# Reading a minibinder's interface with an archaeal HEPN protein

Let's begin with the surface the binder covers. It is a largely helical face of a HEPN domain-containing protein from Archaea, where tyrosines, leucines and a phenylalanine lie among small side chains and scattered charges.

Here is the target: MNKAKKEMEKEGKHRGLIKSKPDKKKAGEHIVKAEHYLKATLCLQQNEFSDLCASSLFYVIYQSLLAIAAKFGYESRNQTCTFALIETLIENKQIDLSIDTLKKIVDTQEKDGSSCINIREEYQYGTGLSLETSVYNNLLDLAKEVMEKAKTIIEID

And here is our starting minibinder, 94 residues long: GVIDGLKVILAIARAMRGDGHGDAFLIKKFVDKAKRVLKYFKRKYKRLKKQDKSSKKVRRELKRSKRIIKVSKKTLKFLKKYFKEAEEVEAANN

A model of the two together, with the target as the first chain:
């Protein structure tokens, strides 16, 4: 968390974060995408592609964060700037999202990027890897929580 | 099945390519998955070609493997294009 905030401050110009007018319509478009990819994730789980579900659930989460950013008039160019913005909004009490939830999101992104998420190789099935069910359920619950929080946040005012 | 999964990852990547929001990492995972599917079914197809084709089961699996290879190649072609586009957007943002 502090690393993401430091990187934003270090850039000085918010080069990955563009300030514009608050845009509730664009925020809604991000939620529609998040909902679409949540449904698509369920299809991946059911069709031998569960090894991709950690990544696709993160995409659901990330679109939800972009919805919040758009509500507050920001377009993010990278994930680090997005996390720093959301952290700032939480710290300023401008949104009802817990810092612990944001820490879970960042941890999920870091583990997925390092391939540390609990994915088994299942060469006997011949098409690749699978995601452990308990990990899938935890990520799904997180994605649903963040998406529903974002929906509430963008509708305030 | 496998073909439905390939269709889903392609649909996700296609929708993502217009957003410009640093999705290269996710699309790369889709590319890698499609490569693994293609590699597995190419190997399976080669093994099946060595078996007795008088078996209906062997002929059915040859046809299925060939179809999956075709879909995988098409899917991979589009995913690689979308990955390159996503990389260019992310490079422009940094």
């Amino acid at each position: 968390m502090n690393k993401a905030k430091k990187e934003m401050e270090k850039e000085g110009k918010h080069r990955g974060l563009i300030k514009s007018k608050p845009d509730k319509k664009k925020a809604g478009e991000h939620i529609v995408k998040a909902e679409h990819y949540l449904k698509a994730t369920l299809c991946l789980q059911q069709n031998e592609f569960s090894d991709l579900c950690a990544s696709s659930l993160f995409y659901v989460i990330y679109q939800s964060l972009l919805a919040i950013a758009a509500k507050f008039g920001y377009e993010s160019r990278n994930q680090t700037c997005t996390f720093a913005l959301i952290e700032t909004l939480i710290e300023n009490k401008q949104i009802d999202l817990s810092i612990d939830t944001l820490k879970k999101i960042v941890d999920t992104q870091e583990k997925d990027g390092s391939s540390c998420i609990n994915i088994r190789e299942e060469y006997q099935y011949g098409t690749g890897l699978s995601l452990e069910t308990s990990v899938y359920n935890n990520l799904l619950d997180l994605a649903k929580e963040v998406m529903e929080k974002a929906k509430t946040i963008i509708e305030i005012d | 099945g496998v073909i439905d999964g390939l269709k889903v990852i392609l649909a996700i990547a296609r929708a993502m390519r217009g957003d410009g929001h640093g999705d290269a990492f996710l699309i790369k995972k889709f590319v890698d998955k499609a490569k693994r599917v293609l590699k597995y079914f190419k190997r399976k197809y080669k093994r099946l070609k060595k078996q007795d084709k008088s078996s209906k089961k062997v002929r059915r699996e040859l046809k299925r493997s060939k179809r999956i290879i075709k879909v995988s190649k098409k899917t991979l072609k589009f995913l690689k294009k979308y990955f390159k586009e996503a990389e260019e957007v992310e490079a422009a943002n940094n």

The binder's first helix lies against target Y37, A40, L44 and F49. The following loop reaches target K33 and Y59, and the second helix crosses target D51, L52 and S55. Both chains have a K33, so watch which one we mean.

Every structure and binding outcome here is computed, and none is measured. Each trial makes one substitution in the template, the best design so far, and is compared with it.

## 1. I12F

We start in the first helix with I12F, and predicted binding is improved. Isoleucine touches target Y37, A40 and L44. Phenylalanine keeps the first two and reaches S56 and Y59, while binder D19 gains a hydrogen bond to target Q63. The larger ring probably fills this space more completely. F12 joins the template.

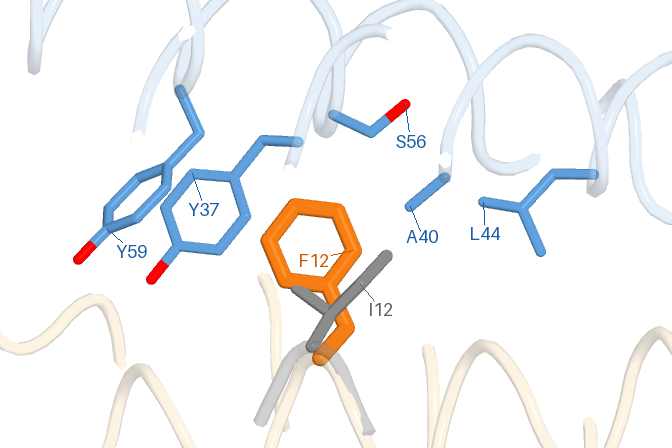
I12F, with the old side chain gray, the new one orange, and target residues including Y37, A40 and S56 blue. Here and below, any dashes link polar atoms that lie close in one sampled model; the text goes by what most predictions agree on, which may be fewer bonds.

## 2. K33L

In the binder's second helix, K33L is predicted to weaken binding greatly. Lysine does two jobs: its carbon chain rests against target F49 and L52, and its charged tip pairs with D51 and hydrogen-bonds to the E48 backbone. Leucine cannot do the polar job, which may explain the loss, though the model finds no reliable placement for this variant. We keep lysine.

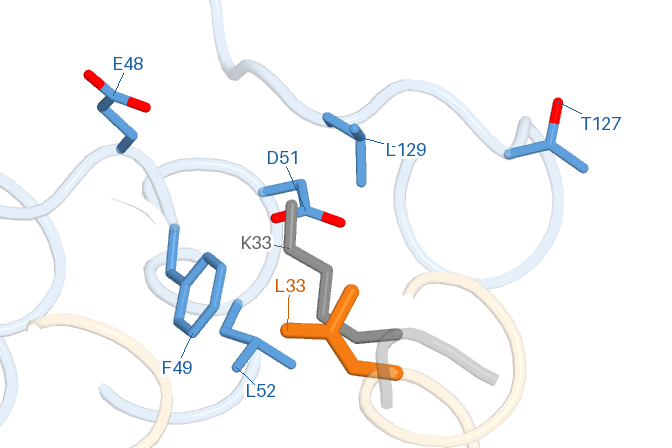
Binder K33L beside target E48, F49, D51 and L52.

## 3. F25K

With F25K, early in the second helix, the design comes out ahead in the prediction. Phenylalanine lies against target D112 and G113, whereas lysine only grazes D112. A positive charge may suit this acidic loop better than an oily ring, although no salt bridge appears to confirm that. K25 is carried forward.

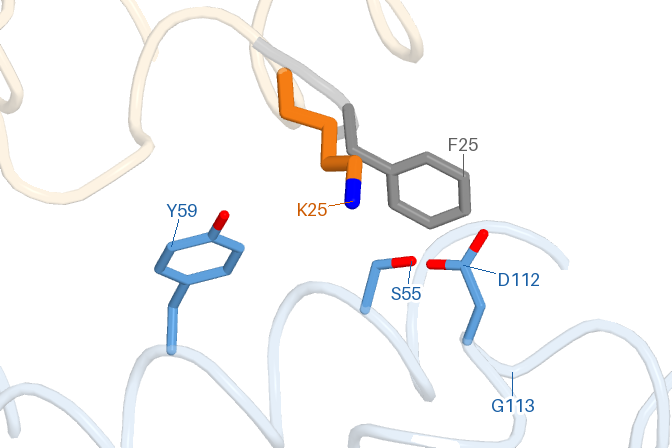
F25K near target D112 and G113.

## 4. D19I

Now to the loop between these helices, where D19I reduces predicted binding. Aspartate forms a salt bridge with target K33. Isoleucine leans on target Y59 instead, and binder H21 picks up contacts with target Y62 and S76. Apparently these do not repay the lost charge pair, and D19 stays.

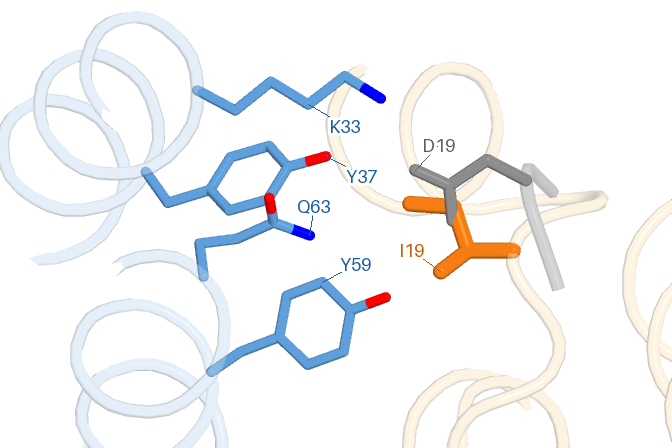
D19I among target K33, Y37, Y59 and Q63.

## 5. G5N

G5N, in the first helix, makes the design far less likely to bind, by the model. Glycine just brushes target L44, N47 and F49. Asparagine presses against L44 and F49, while binder G1 and D4 lose target N47 and binder M16 loses target Y37. A side chain here may prop the helix away from the surface. The template keeps glycine.

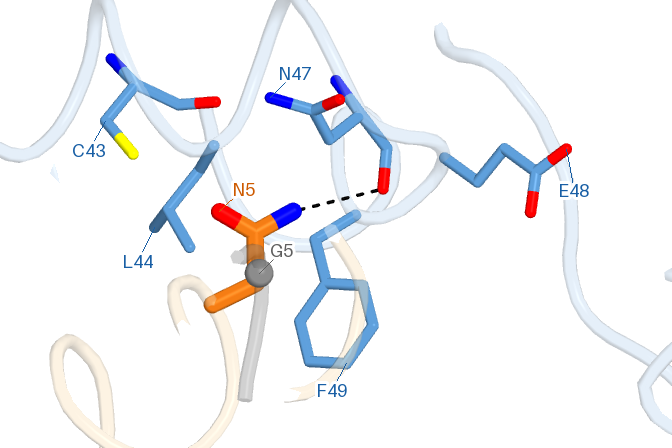
G5N facing target L44, N47 and F49.

## 6. Y40K

Farther along the second helix, Y40K leaves predicted binding about unchanged. Tyrosine rests on target Y123, Y125 and G126; lysine keeps Y125 and forms a salt bridge with E122. The trade looks roughly even, or this edge may simply matter little. Y40 remains.

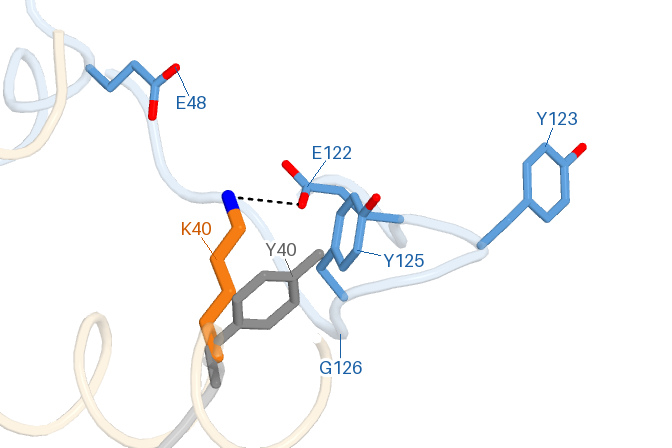
Y40K with target E122, Y123, Y125 and G126.

## 7. G22M

Back in the loop, G22M comes out about level in the prediction. Neither residue holds a steady contact with the target, so there is probably room for methionine but little for it to do. Nearby binder residues gain hydrogen bonds to target Y37 and Y59 without evident benefit. We retain glycine.

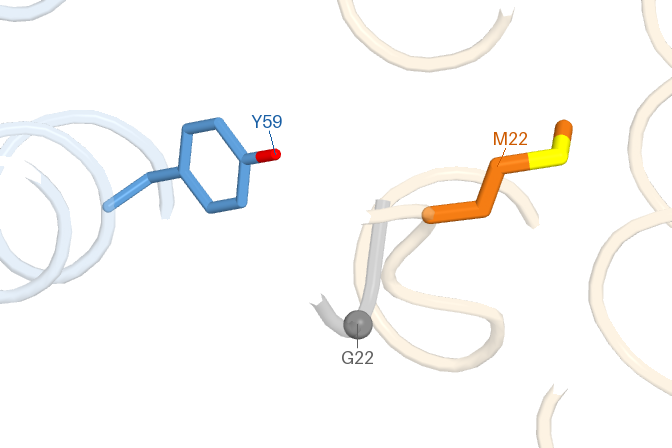
G22M shown with target Y59.

## 8. M16F

Predicted binding is reduced by M16F, late in the first helix. Methionine contacts target Y37, and phenylalanine touches both Y37 and H36. The contacts alone do not explain the decline; perhaps a flexible chain fits here more comfortably than a rigid ring. M16 stays.

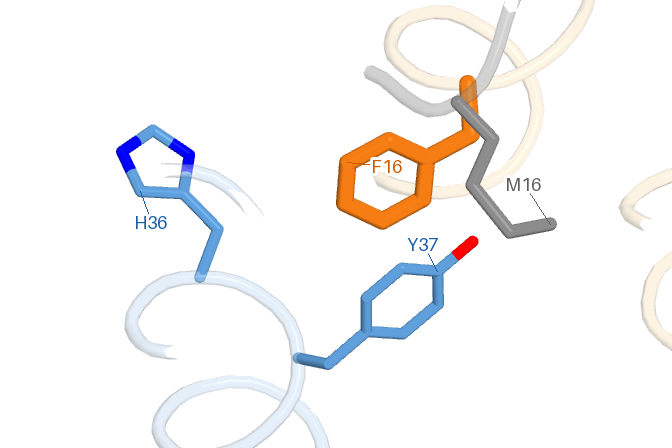
M16F next to target H36 and Y37.

## 9. F12R

We return to position 12 with F12R, which comes out behind in the prediction. Arginine still lies against target Y37 and A40, and adds a backbone hydrogen bond with Y37, but loses the ring's contact with S56. Placing a charge in this largely nonpolar spot is probably costly. We keep F12.

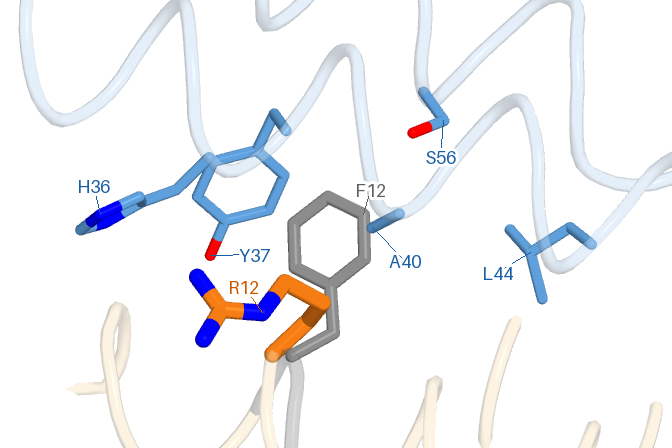
F12R among target Y37, A40 and S56.

## 10. L26M

L26M, in the second helix, is predicted to weaken binding. Both side chains touch target S55 and Y59, so the contacts offer no explanation. Branched leucine may fit more snugly, or give up less freedom on binding. The template retains it.

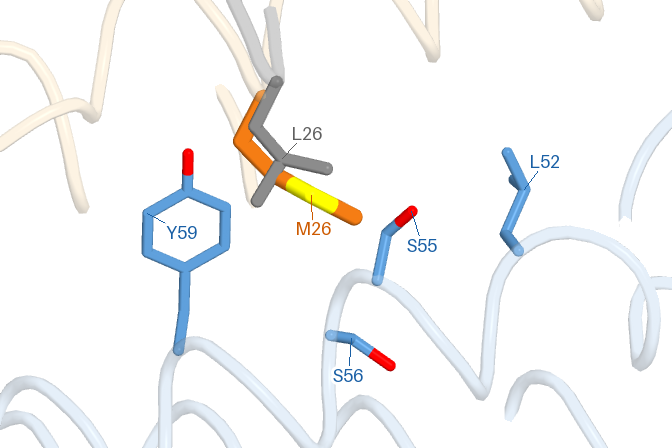
L26M against target S55 and Y59.

## 11. K33I

Binder K33I falls far behind in the prediction. Isoleucine keeps target F49 and L52 and adds I117, but the salt bridge to D51 disappears. The binder shifts, gaining contacts through its loop and second helix while losing several along the first. Two hydrophobic replacements have now fared badly, suggesting that lysine's charge helps position the binder. Lysine stays.

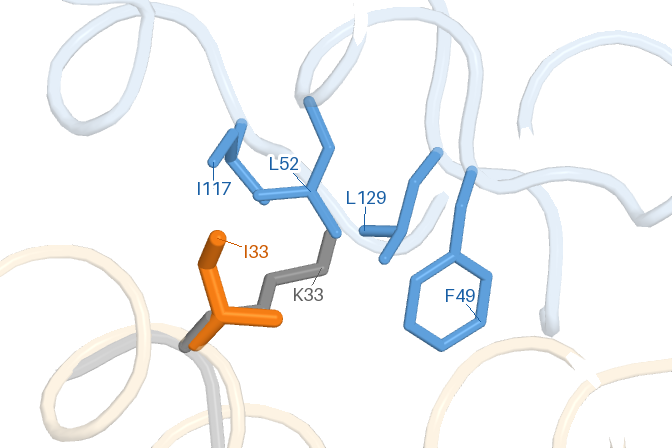
Binder K33I near target F49, L52 and I117, with the old binder laid onto the new pose.

## 12. R64S

Over in the third helix, R64S makes the design less likely to bind, by the model. Neither residue touches the target consistently, so the interface does not account for this. An effect on the binder's own fold or charge is possible. We keep R64.

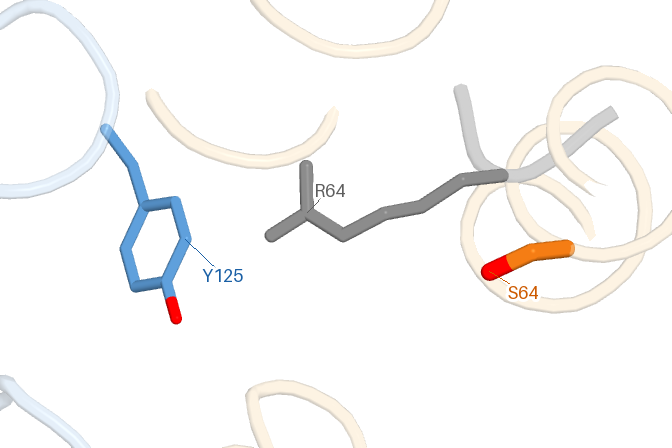
R64S shown with target Y125.

## 13. D23G

At the start of the second helix, D23G is predicted to strengthen binding. Both residues merely skim target Y59, and the gains appear elsewhere: binder F12 contacts target L44, while the binder's A15 backbone and D19 hydrogen-bond to target Y37. Removing the aspartate side chain may let the neighboring loop and first helix settle. G23 enters the template.

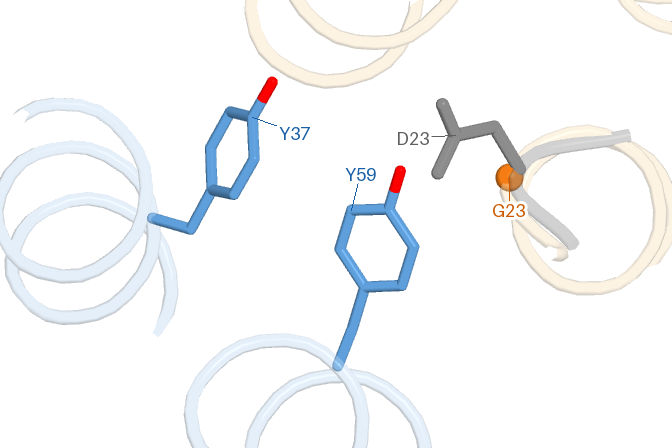
D23G with target Y37 and Y59.

## 14. F30Q

Predicted binding is sharply reduced by F30Q, in the second helix. Phenylalanine sits against target L52, which glutamine hardly reaches, and binder D4 also loses target N47. The ring likely covers a nonpolar patch that an amide serves poorly, and may brace the binder's helices too. F30 remains.

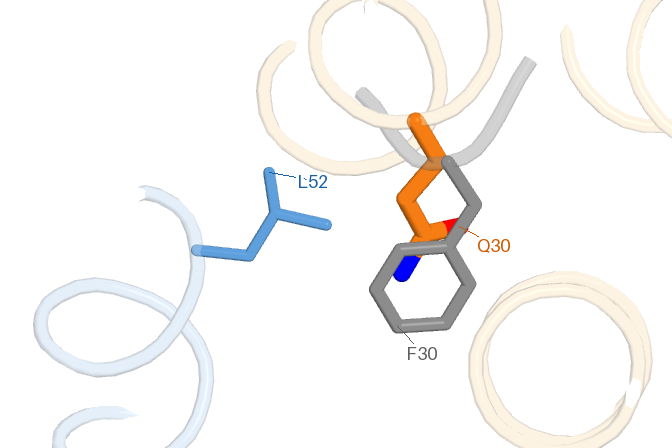
F30Q opposite target L52.

## 15. I9L

I9L, in the first helix, makes little difference to predicted binding. Isoleucine contacts target F49; leucine adds L44 and L52, and binder H21 gains a hydrogen bond to the target S76 backbone. Either hydrophobic shape seems adequate, and touching more residues need not help. We stay with I9.

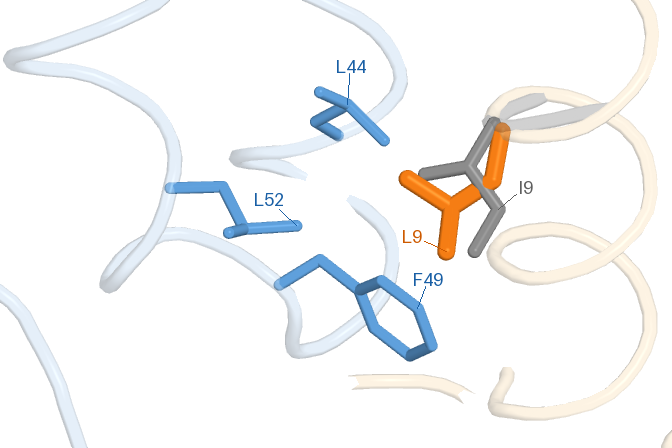
I9L beside target L44, F49 and L52.

## 16. F12I

F12I restores the starting residue, and predicted binding is reduced. The ring spans target Y37, A40, L44 and S56, while isoleucine holds only A40. Binder A15 and D19 lose contacts too, and a new salt bridge from binder K25 to target D112 evidently does not compensate. This agrees with our first trial, and F12 stays.

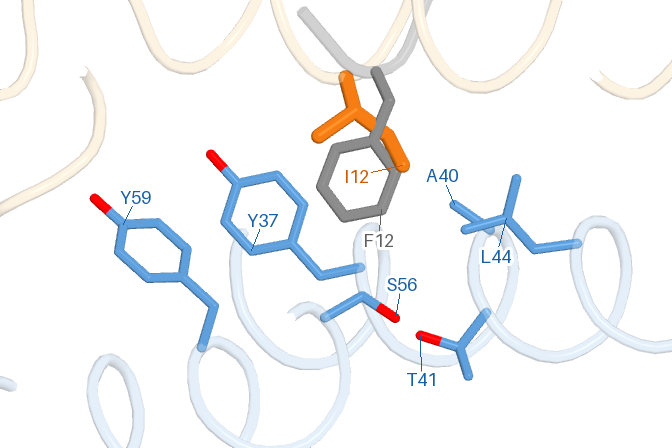
F12I among target Y37, A40, L44 and S56.

## 17. L26P

With L26P, the design is much less likely to bind, by the model. Leucine lies across target S55, S56 and Y59, whereas proline makes no lasting contact. Proline also lacks the backbone NH that a helix uses for hydrogen bonding, so distortion may add to the lost packing. We keep leucine.

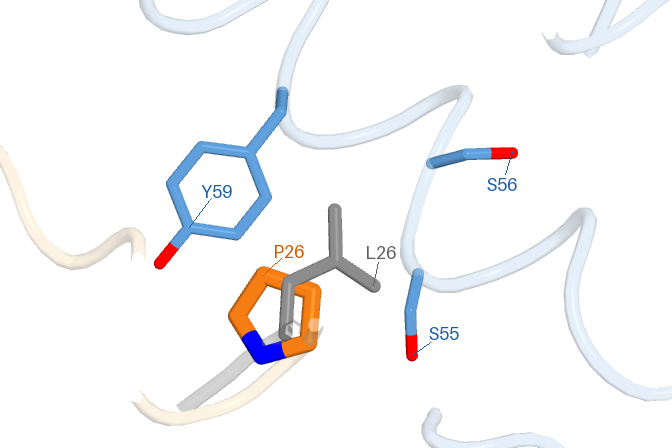
L26P near target S55, S56 and Y59.

## 18. Y40K

Y40K comes up again, now in the template carrying G23, and predicted binding is essentially unchanged. Tyrosine touches target Y125 and G126, while lysine this time finds no steady partner. Similar outcomes with and without a salt bridge suggest that this position contributes little. Y40 is retained.

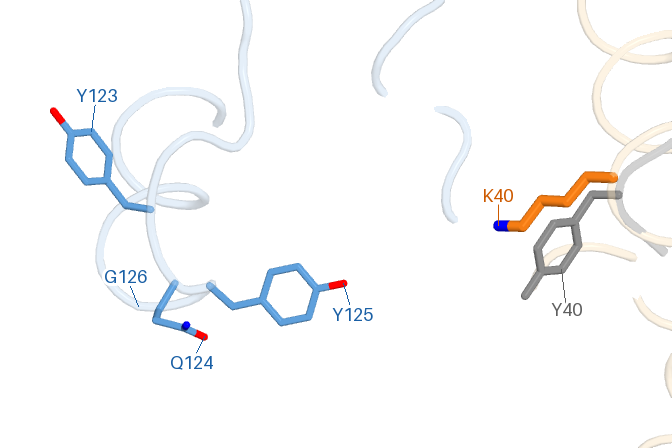
Y40K alongside target Y123, Y125 and G126.

## What this target wants

The best design carries I12F, D23G and F25K, and comes out far ahead of the start in the prediction, with a confidently modelled interface.

Here is its sequence: GVIDGLKVILAFARAMRGDGHGGAKLIKKFVDKAKRVLKYFKRKYKRLKKQDKSSKKVRRELKRSKRIIKVSKKTLKFLKKYFKEAEEVEAANN

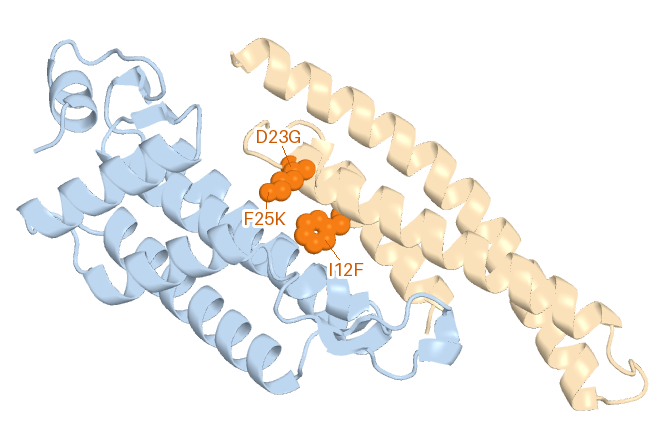
The whole final complex, with the target pale blue, the binder pale orange, and the substitutions I12F, D23G and F25K as orange spheres.

So what do the predictions favor? On the binder's first helix, they favor an aromatic ring at 12, spanning target Y37, A40, L44 and S56, over isoleucine or arginine. They prefer glycine at 5, where the helix runs close to the target, and flexible methionine at 16. Isoleucine or leucine serves at 9.

On the second helix, they favor leucine at 26 against target S55 and Y59, phenylalanine at 30 against target L52, and lysine at 33 paired with target D51. Around the connecting loop, they prefer aspartate at 19 facing target K33, glycine at 23, and lysine over phenylalanine at 25. Binder positions 22 and 40 tolerate the substitutions tried, while R64 is preferred to serine for reasons the contacts do not reveal.

Above all, the predictions favor avoiding added bulk at 5, proline at 26, a polar replacement at 30 and a purely hydrophobic side chain at 33.